The target was a DUF488 domain-containing protein from Thermodesulfobacteriota: MSIENSFFSSKAPKERKVCIAKWHRNWSGPRAERFAPSDPNAVDWKAAYRKELESRFPTPSSLRLYLQEIEKRTPDPILCCFELNPEECHRRVLAAFIKENINLDVPEWNGRRHDGQFSLLP

The starting binder was a nanobody: QVQLQESGGGLVQAGGSLRLSCAVSGITVSRALMYWYRQAPGKQRELVAIIAEDGDTKYADSAKGRFTISRDNTKNTVYLQMDNLKPEDTAVYYCNAFIDDVDYWGQGTQVTVSS

This is the structural model for those sequences.
Amino acid sequence: MSIENSFFSSKAPKERKVCIAKWHRNWSGPRAERFAPSDPNAVDWKAAYRKELESRFPTPSSLRLYLQEIEKRTPDPILCCFELNPEECHRRVLAAFIKENINLDVPEWNGRRHDGQFSLLP
Amino acid sequence: QVQLQESGGGLVQAGGSLRLSCAVSGITVSRALMYWYRQAPGKQRELVAIIAEDGDTKYADSAKGRFTISRDNTKNTVYLQMDNLKPEDTAVYYCNAFIDDVDYWGQGTQVTVSS
Repeated sequence: MSIENSFFSSKAPKERKVCIAKWHRNWSGPRAERFAPSDPNAVDWKAAYRKELESRFPTPSSLRLYLQEIEKRTPDPILCCFELNPEECHRRVLAAFIKENINLDVPEWNGRRHDGQFSLLP
Repeated sequence: QVQLQESGGGLVQAGGSLRLSCAVSGITVSRALMYWYRQAPGKQRELVAIIAEDGDTKYADSAKGRFTISRDNTKNTVYLQMDNLKPEDTAVYYCNAFIDDVDYWGQGTQVTVSS
């Protein structure tokens, strides 16, 4: 199982992109709604989002099952939100949560495509 | 056959402005992810700005608040408005289109900002 992070307008393969934003009204691809923050504009959004993830996924098994559901629909998913800089995005909070609970790395997409070629942006 | 041709580069004093243009043929700019990159001597090529198919824009931290990417679909052209230019903005600026998993590149336009 390979799971990575990126942003919607990156060069990552479109068929691997999975939306984790609540308010992407034009997104027609797969969504991981349980990873979307309820209020992405909250003042202390990192802490609020972390608590929300803990509530939604109270055990490592609950998180693993949801990730398996995502993988079944979208093999090797790339979890996407809006921000170019991952440190400004809830996807870094999510990556830390997954690492801490099930010891799975969720790196930023590194430009490697399925055919082994590289794009300039992650 | 896809062609991207940048123009509008040149020499400008610090604090000045330039507008770069990328004229595109062979593809429709509103169907592609359109990018501006830059490369200073001895440095790696870096992202400056993105305009997505739906018109959403993103900027590298070095460009935020000073640069604006835009698109004119009737002219099939992408622009980069660069304001409050600094010597560290000196680079060759490249237009890039990404569509159907294929990159298309222009040849670049030189921007030189003098102090």

The site lay mostly on target loops, around Ser9 and Lys11, Phe82 and Leu84, and the tail from Arg113 onward. The nanobody met it with all three CDR loops and part of its framework. Numbering is sequential along each chain rather than by an antibody scheme. None of these binders was made or assayed, so every structure and outcome is a prediction.

Carrying methionine in place of Ala52 and tyrosine in place of Phe98, the first mutant was predicted to bind far more weakly than the starting design. Ala52 in CDR2 had grazed the target's Ser9, and Phe98 in CDR3 had rested against its Lys11. Both changes added bulk, but the complex could not be modelled reliably, leaving the cause unclear.

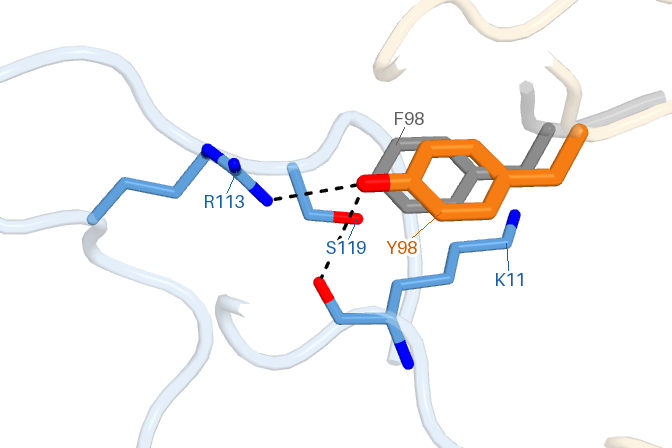
Tyrosine in place of Phe98 with the target's Lys11, Arg113 and Ser119; in close-ups, old side chains are gray, new ones orange and target residues blue. Throughout, dashed lines are the polar contacts of just the one model drawn; the discussion ignores those that don't recur across predictions.

The mutant with methionine in place of Leu33, phenylalanine in place of Tyr35 and arginine in place of Ile50 was expected to bind much worse. Leu33 and Ile50 had lain against the target's Ser9 and Phe7, respectively, while Tyr35 hydrogen-bonded to the Ser9 backbone. No dependable pose emerged. Losing the tyrosine hydroxyl or putting a charge beside Phe7 could each have hurt.

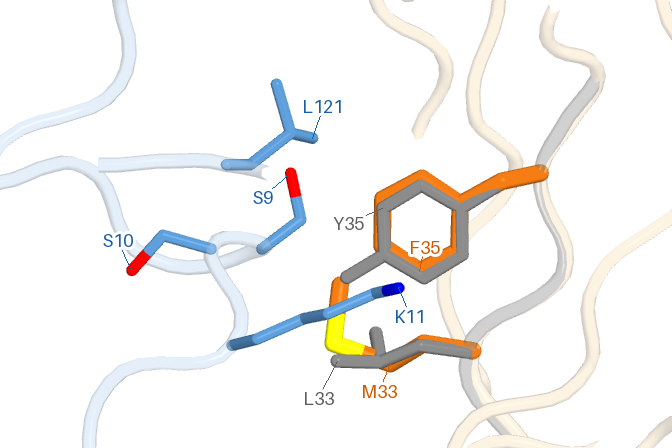
Methionine in place of Leu33 and phenylalanine in place of Tyr35, with the target's Ser9, Lys11 and Leu121.

Phenylalanine in place of Asp101 was a probable severe impairment. This CDR3 aspartate had formed a salt bridge with the target's Arg113, despite lying near the like-charged Glu15. The mutant had no clear binding position, suggesting that the bridge was worth more than relief from that repulsion, or that the ring did not fit.

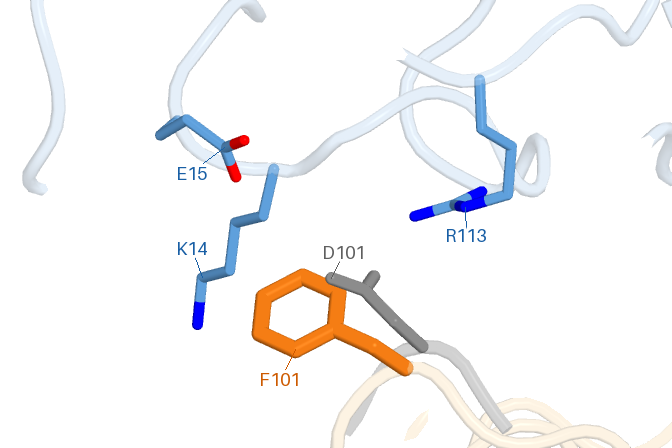
Phenylalanine in place of Asp101, with the target's Lys14, Glu15 and Arg113.

Isoleucine in place of Leu33, arginine in place of Asn96 and asparagine in place of Asp101 were together computed to be highly unfavorable. Asn96 in CDR3 had hydrogen-bonded to the target's Lys11, which arginine might repel, and position 101 lost the charge that had paired with Arg113. Neither idea could be checked, as the pose was uncertain.

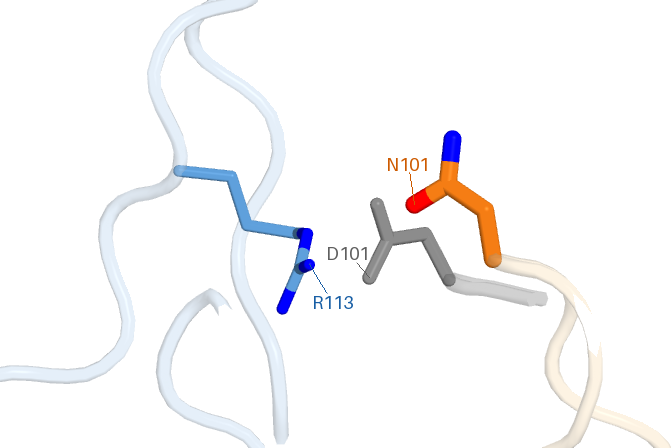
Asparagine in place of Asp101, with the target's Arg113.

With glutamate in place of Lys58, alanine in place of Phe98 and asparagine in place of Asp103, binding was expected to fall sharply. Lys58 had hydrogen-bonded to the backbone of the target's Phe82, and Asp103 had formed a salt bridge with Lys11. The changes put both bonds and the packing of Phe98 at risk, and no convincing complex formed.

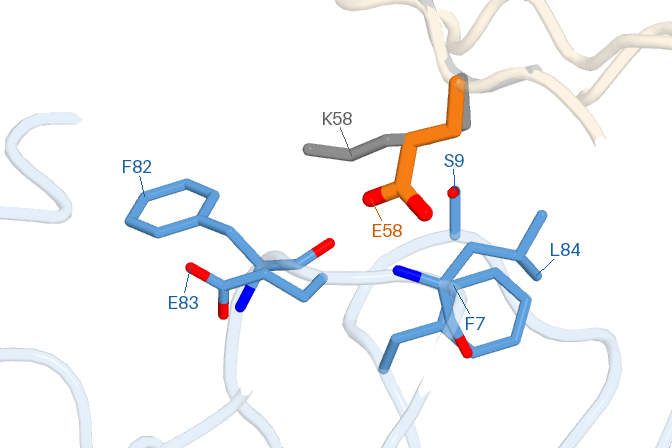
Glutamate in place of Lys58, with the target's Phe7, Phe82, Glu83 and Leu84.

Carrying aspartate in place of Tyr35, tryptophan in place of Phe98 and asparagine in place of Asp103, the binder had a far weaker predicted interaction and no settled pose. All three original residues had touched the target's Lys11, so shortening one, enlarging another and neutralizing the third may have disrupted its surroundings.

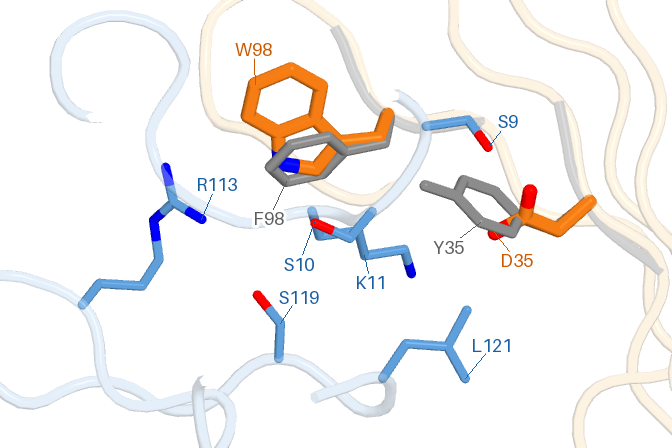
Tryptophan in place of Phe98 and aspartate in place of Tyr35, with the target's Ser9, Lys11 and Arg113.

The mutant with valine in place of Asn96 was predicted to bind much worse and could not be placed reliably. Valine branches close to the backbone and cannot accept a side-chain hydrogen bond from the target's Lys11. Asparagine's shape, its polarity or both apparently mattered.

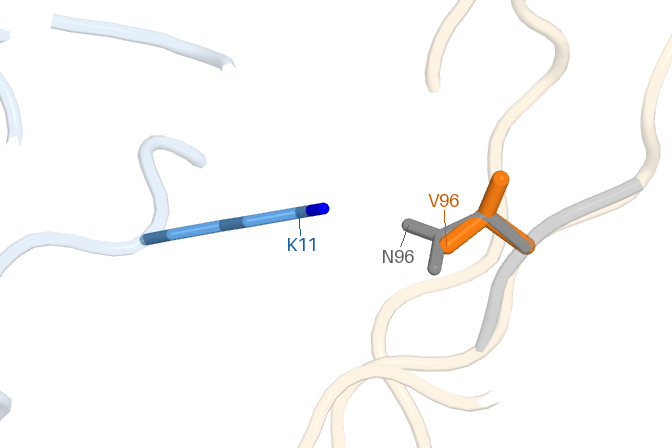
Valine in place of Asn96, with the target's Lys11.

Arginine in place of Tyr59 with leucine in place of Phe98 was a probable heavy loss. Tyr59 in CDR2 had only brushed the target's Leu84, and leucine might have packed on Lys11 as the ring did. The old contacts offered little explanation, and no trustworthy pose showed new ones.

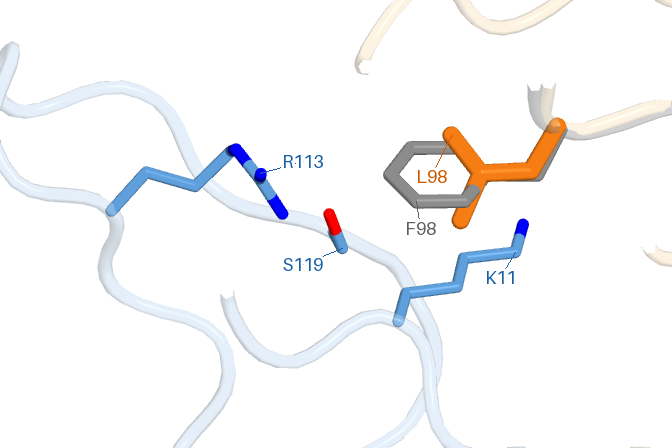
Leucine in place of Phe98, with the target's Lys11, Arg113 and Ser119.

Asparagine in place of Lys58 was computed to be favorable. It kept the hydrogen bond to the backbone of the target's Phe82 and added packing against Leu84. The binder's Ile50 also reached Ser9, though its Tyr37 lost touch with Leu120. A short, neutral amide probably suited this largely hydrophobic patch better than a long, charged chain. This mutant became the running best.

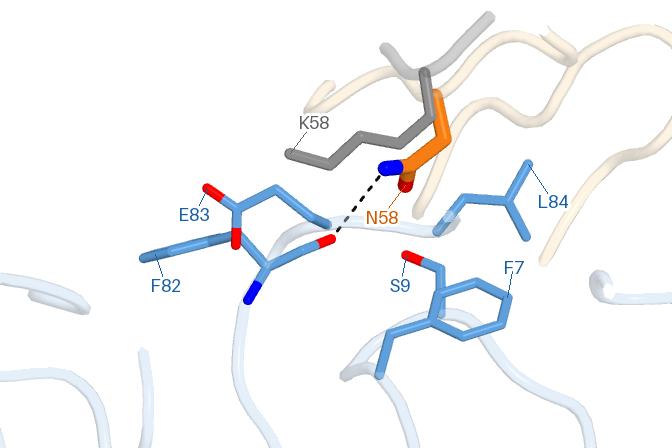
Asparagine in place of Lys58, with the target's Phe7, Phe82 and Leu84.

With aspartate in place of Asn58 and glutamine in place of Phe98, binding was expected to drop far below the running best. Aspartate cannot ordinarily donate a hydrogen bond to the target's Phe82 backbone, and it would bring charge beside Leu84. The pose was unresolved, however, and the change next to Lys11 may have contributed.

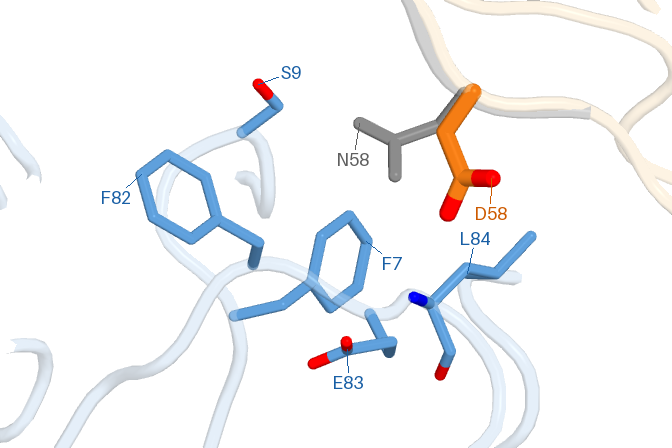
Aspartate in place of Asn58, with the target's Phe82, Glu83 and Leu84.

Carrying isoleucine in place of Leu33, asparagine in place of Asp56 and glutamate in place of Asp103, the binder formed a stronger predicted interaction than the running best. Position 33 still lay against the target's Ser9, and position 56 still skimmed Phe82. Glu103 kept the salt bridge to Lys11, packed against it and gained a hydrogen bond to Ser119. The binder's Tyr37 and Arg45 picked up Leu120, while its Asp54 lost a hydrogen bond to Asn26. Glutamate's longer reach was a plausible cause, though no mutant isolated it. All three changes were carried forward.

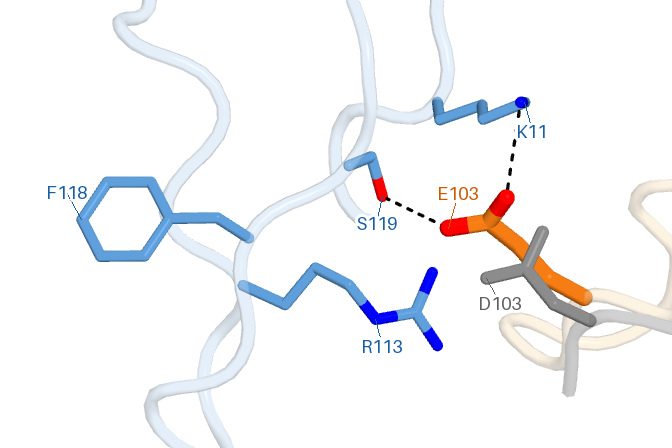
Glutamate in place of Asp103, with the target's Lys11, Arg113 and Ser119.

The mutant with glycine in place of Tyr59 was predicted to bind worse. Either residue made only marginal contact with the target's Leu84, and the binder's Glu103 even gained packing on Ser119, so the contacts did not explain the decline. The tyrosine may have helped hold CDR2 in shape.

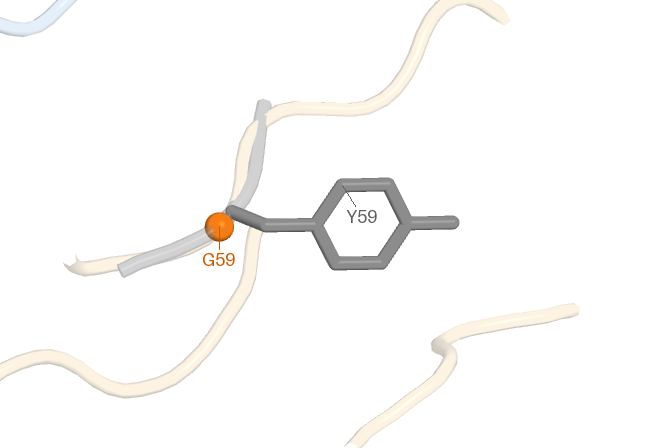
Glycine in place of Tyr59, with no target residue close enough to draw.

Threonine in place of Asn96 was a probable major impairment. It still hydrogen-bonded to the target's Lys11, but the binder's Tyr37 shifted from Leu120 to Leu121, Leu47 lost Pro122, and Glu103 gained packing on Ser119. A hydrogen bond alone was apparently not enough. Threonine branches like valine, and that shape may have disturbed the fit.

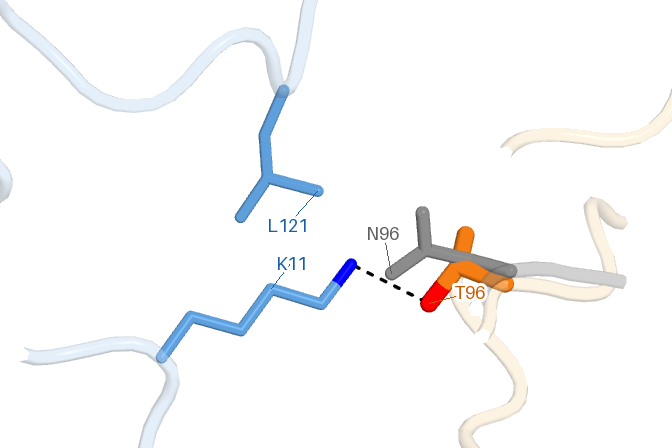
Threonine in place of Asn96, with the target's Lys11 and Leu121.

Methionine in place of Asn56, isoleucine in place of Asn58 and aspartate in place of Phe98 were together modelled as very unfavorable, with no firm pose. Isoleucine could not keep the side-chain hydrogen bond to the target's Phe82, and aspartate replaced the ring against Lys11 with a charge. Their effects could not be separated from that of the methionine.

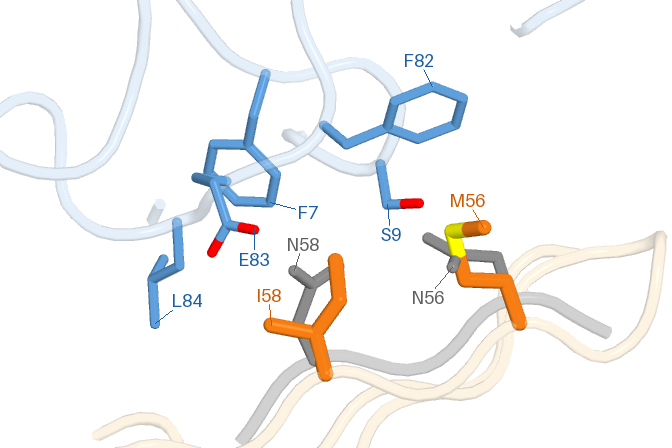
Isoleucine in place of Asn58 and methionine in place of Asn56, with the target's Phe7, Phe82 and Leu84.

With leucine in place of Ile50, aspartate in place of Asn96 and leucine in place of Glu103, binding was expected to decrease steeply, and the binder's position was uncertain. Ile50 had covered the target's Phe7 and Ser9. Leucine at 103 gave up the bonds to Lys11 and Ser119, and a new negative charge at 96 did not rescue the combination.

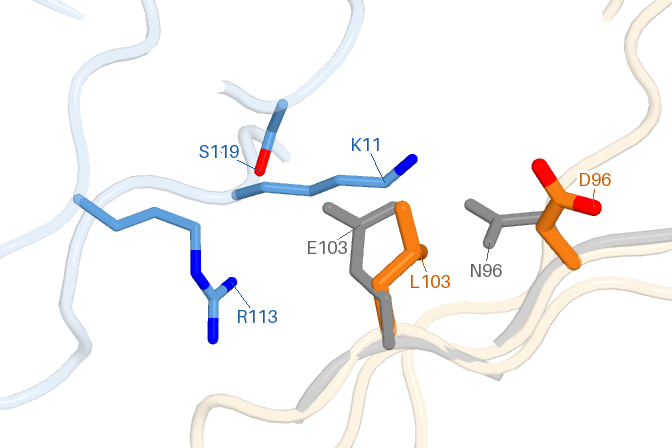
Leucine in place of Glu103 and aspartate in place of Asn96, with the target's Lys11, Arg113 and Ser119.

Carrying serine in place of Asn56 and threonine in place of Tyr59, the binder had a weaker predicted interaction than the running best. Ser56 lost the light contact with the target's Phe82, while Thr59 still brushed Leu84. The binder's Asp61 gained a hydrogen bond to Asn85, but Arg45 and Trp105 both left Leu120, perhaps the greater cost.

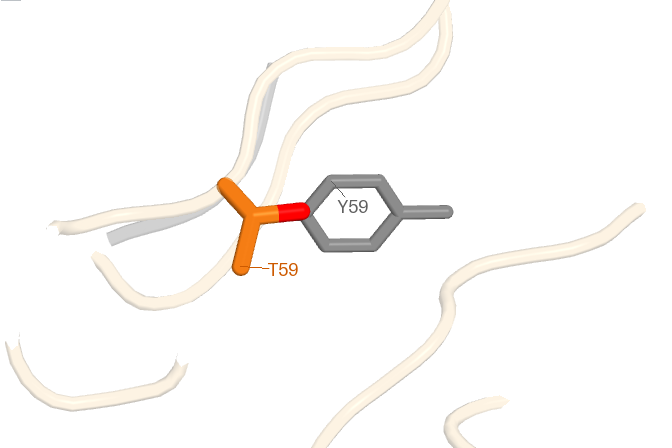
Threonine in place of Tyr59, with no target residue near enough to show.

The mutant with aspartate in place of Tyr35 and glycine in place of Tyr59 was predicted to bind far worse, without a credible pose. Glycine alone had cost less, which pointed to position 35. Aspartate was probably unable to replace tyrosine's hydrogen bond to the target's Ser9 or its packing on Lys11.

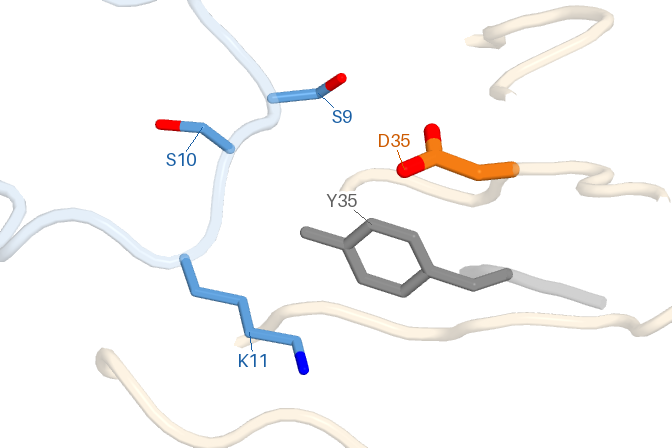
Aspartate in place of Tyr35, with the target's Ser9, Ser10 and Lys11.

Histidine in place of Asn56 with asparagine in place of Phe98 was a probable improvement. The histidine ring packed against the target's Phe82, which asparagine had only skimmed, and Asn98 kept the contact with Lys11. The binder's Asp100 gained a salt bridge to Lys14, and Asp101 settled against Pro13 and Lys14. The smaller residue at 98 may have let CDR3 move closer, but neither change was tried alone. Both were kept.

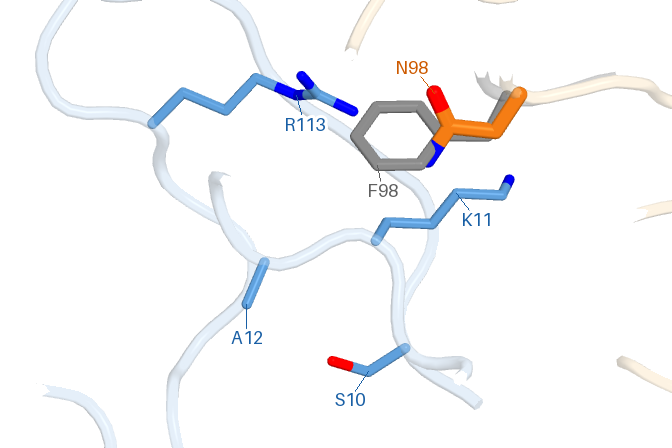
Asparagine in place of Phe98, with the target's Lys11, Ala12 and Arg113.

That mutant was the overall best, with a confidently modelled interface and far better predicted binding than the start. It carried Ile33, His56, Asn58, Asn98 and Glu103: QVQLQESGGGLVQAGGSLRLSCAVSGITVSRAIMYWYRQAPGKQRELVAIIAEDGHTNYADSAKGRFTISRDNTKNTVYLQMDNLKPEDTAVYYCNANIDDVEYWGQGTQVTVSS

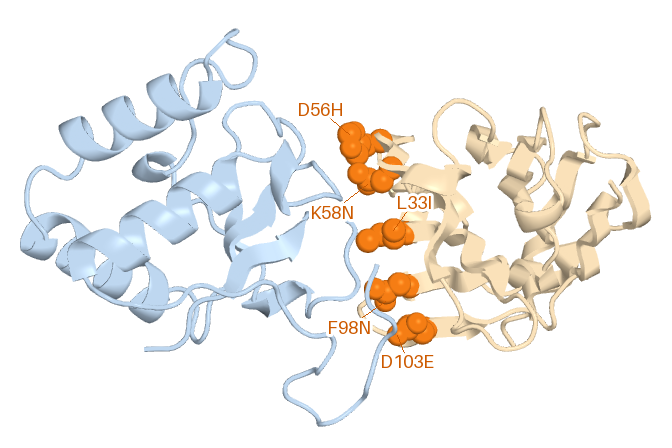
The final complex, with the target pale blue, the binder pale orange and side chains that differ from the start as orange spheres.

The predictions favored a binder that surrounded the target's Lys11, with hydrogen bonds from Tyr37 and Asn96, a salt bridge from Glu103, and packing from Tyr35 and Asn98. Tyr35 also held the Ser9 backbone, while acidic residues at binder positions 100, 101 and 103 met the target's Lys14 and Arg113. Around the target's Phe82 and Leu84, the preferred design had a ring at 56 and a short, neutral hydrogen-bond donor at 58. The binder's Ile33 and Ile50 covered Ser9 and Phe7, and its framework packed against Leu120, Leu84 and Pro122 and paired Lys64 with Glu88.

The predictions argued against valine or threonine at binder position 96, phenylalanine at 101 and glycine at 59. Mutants that replaced Tyr35, removed the charge at 103 or put an acid at 58 also fared poorly, though always alongside other changes.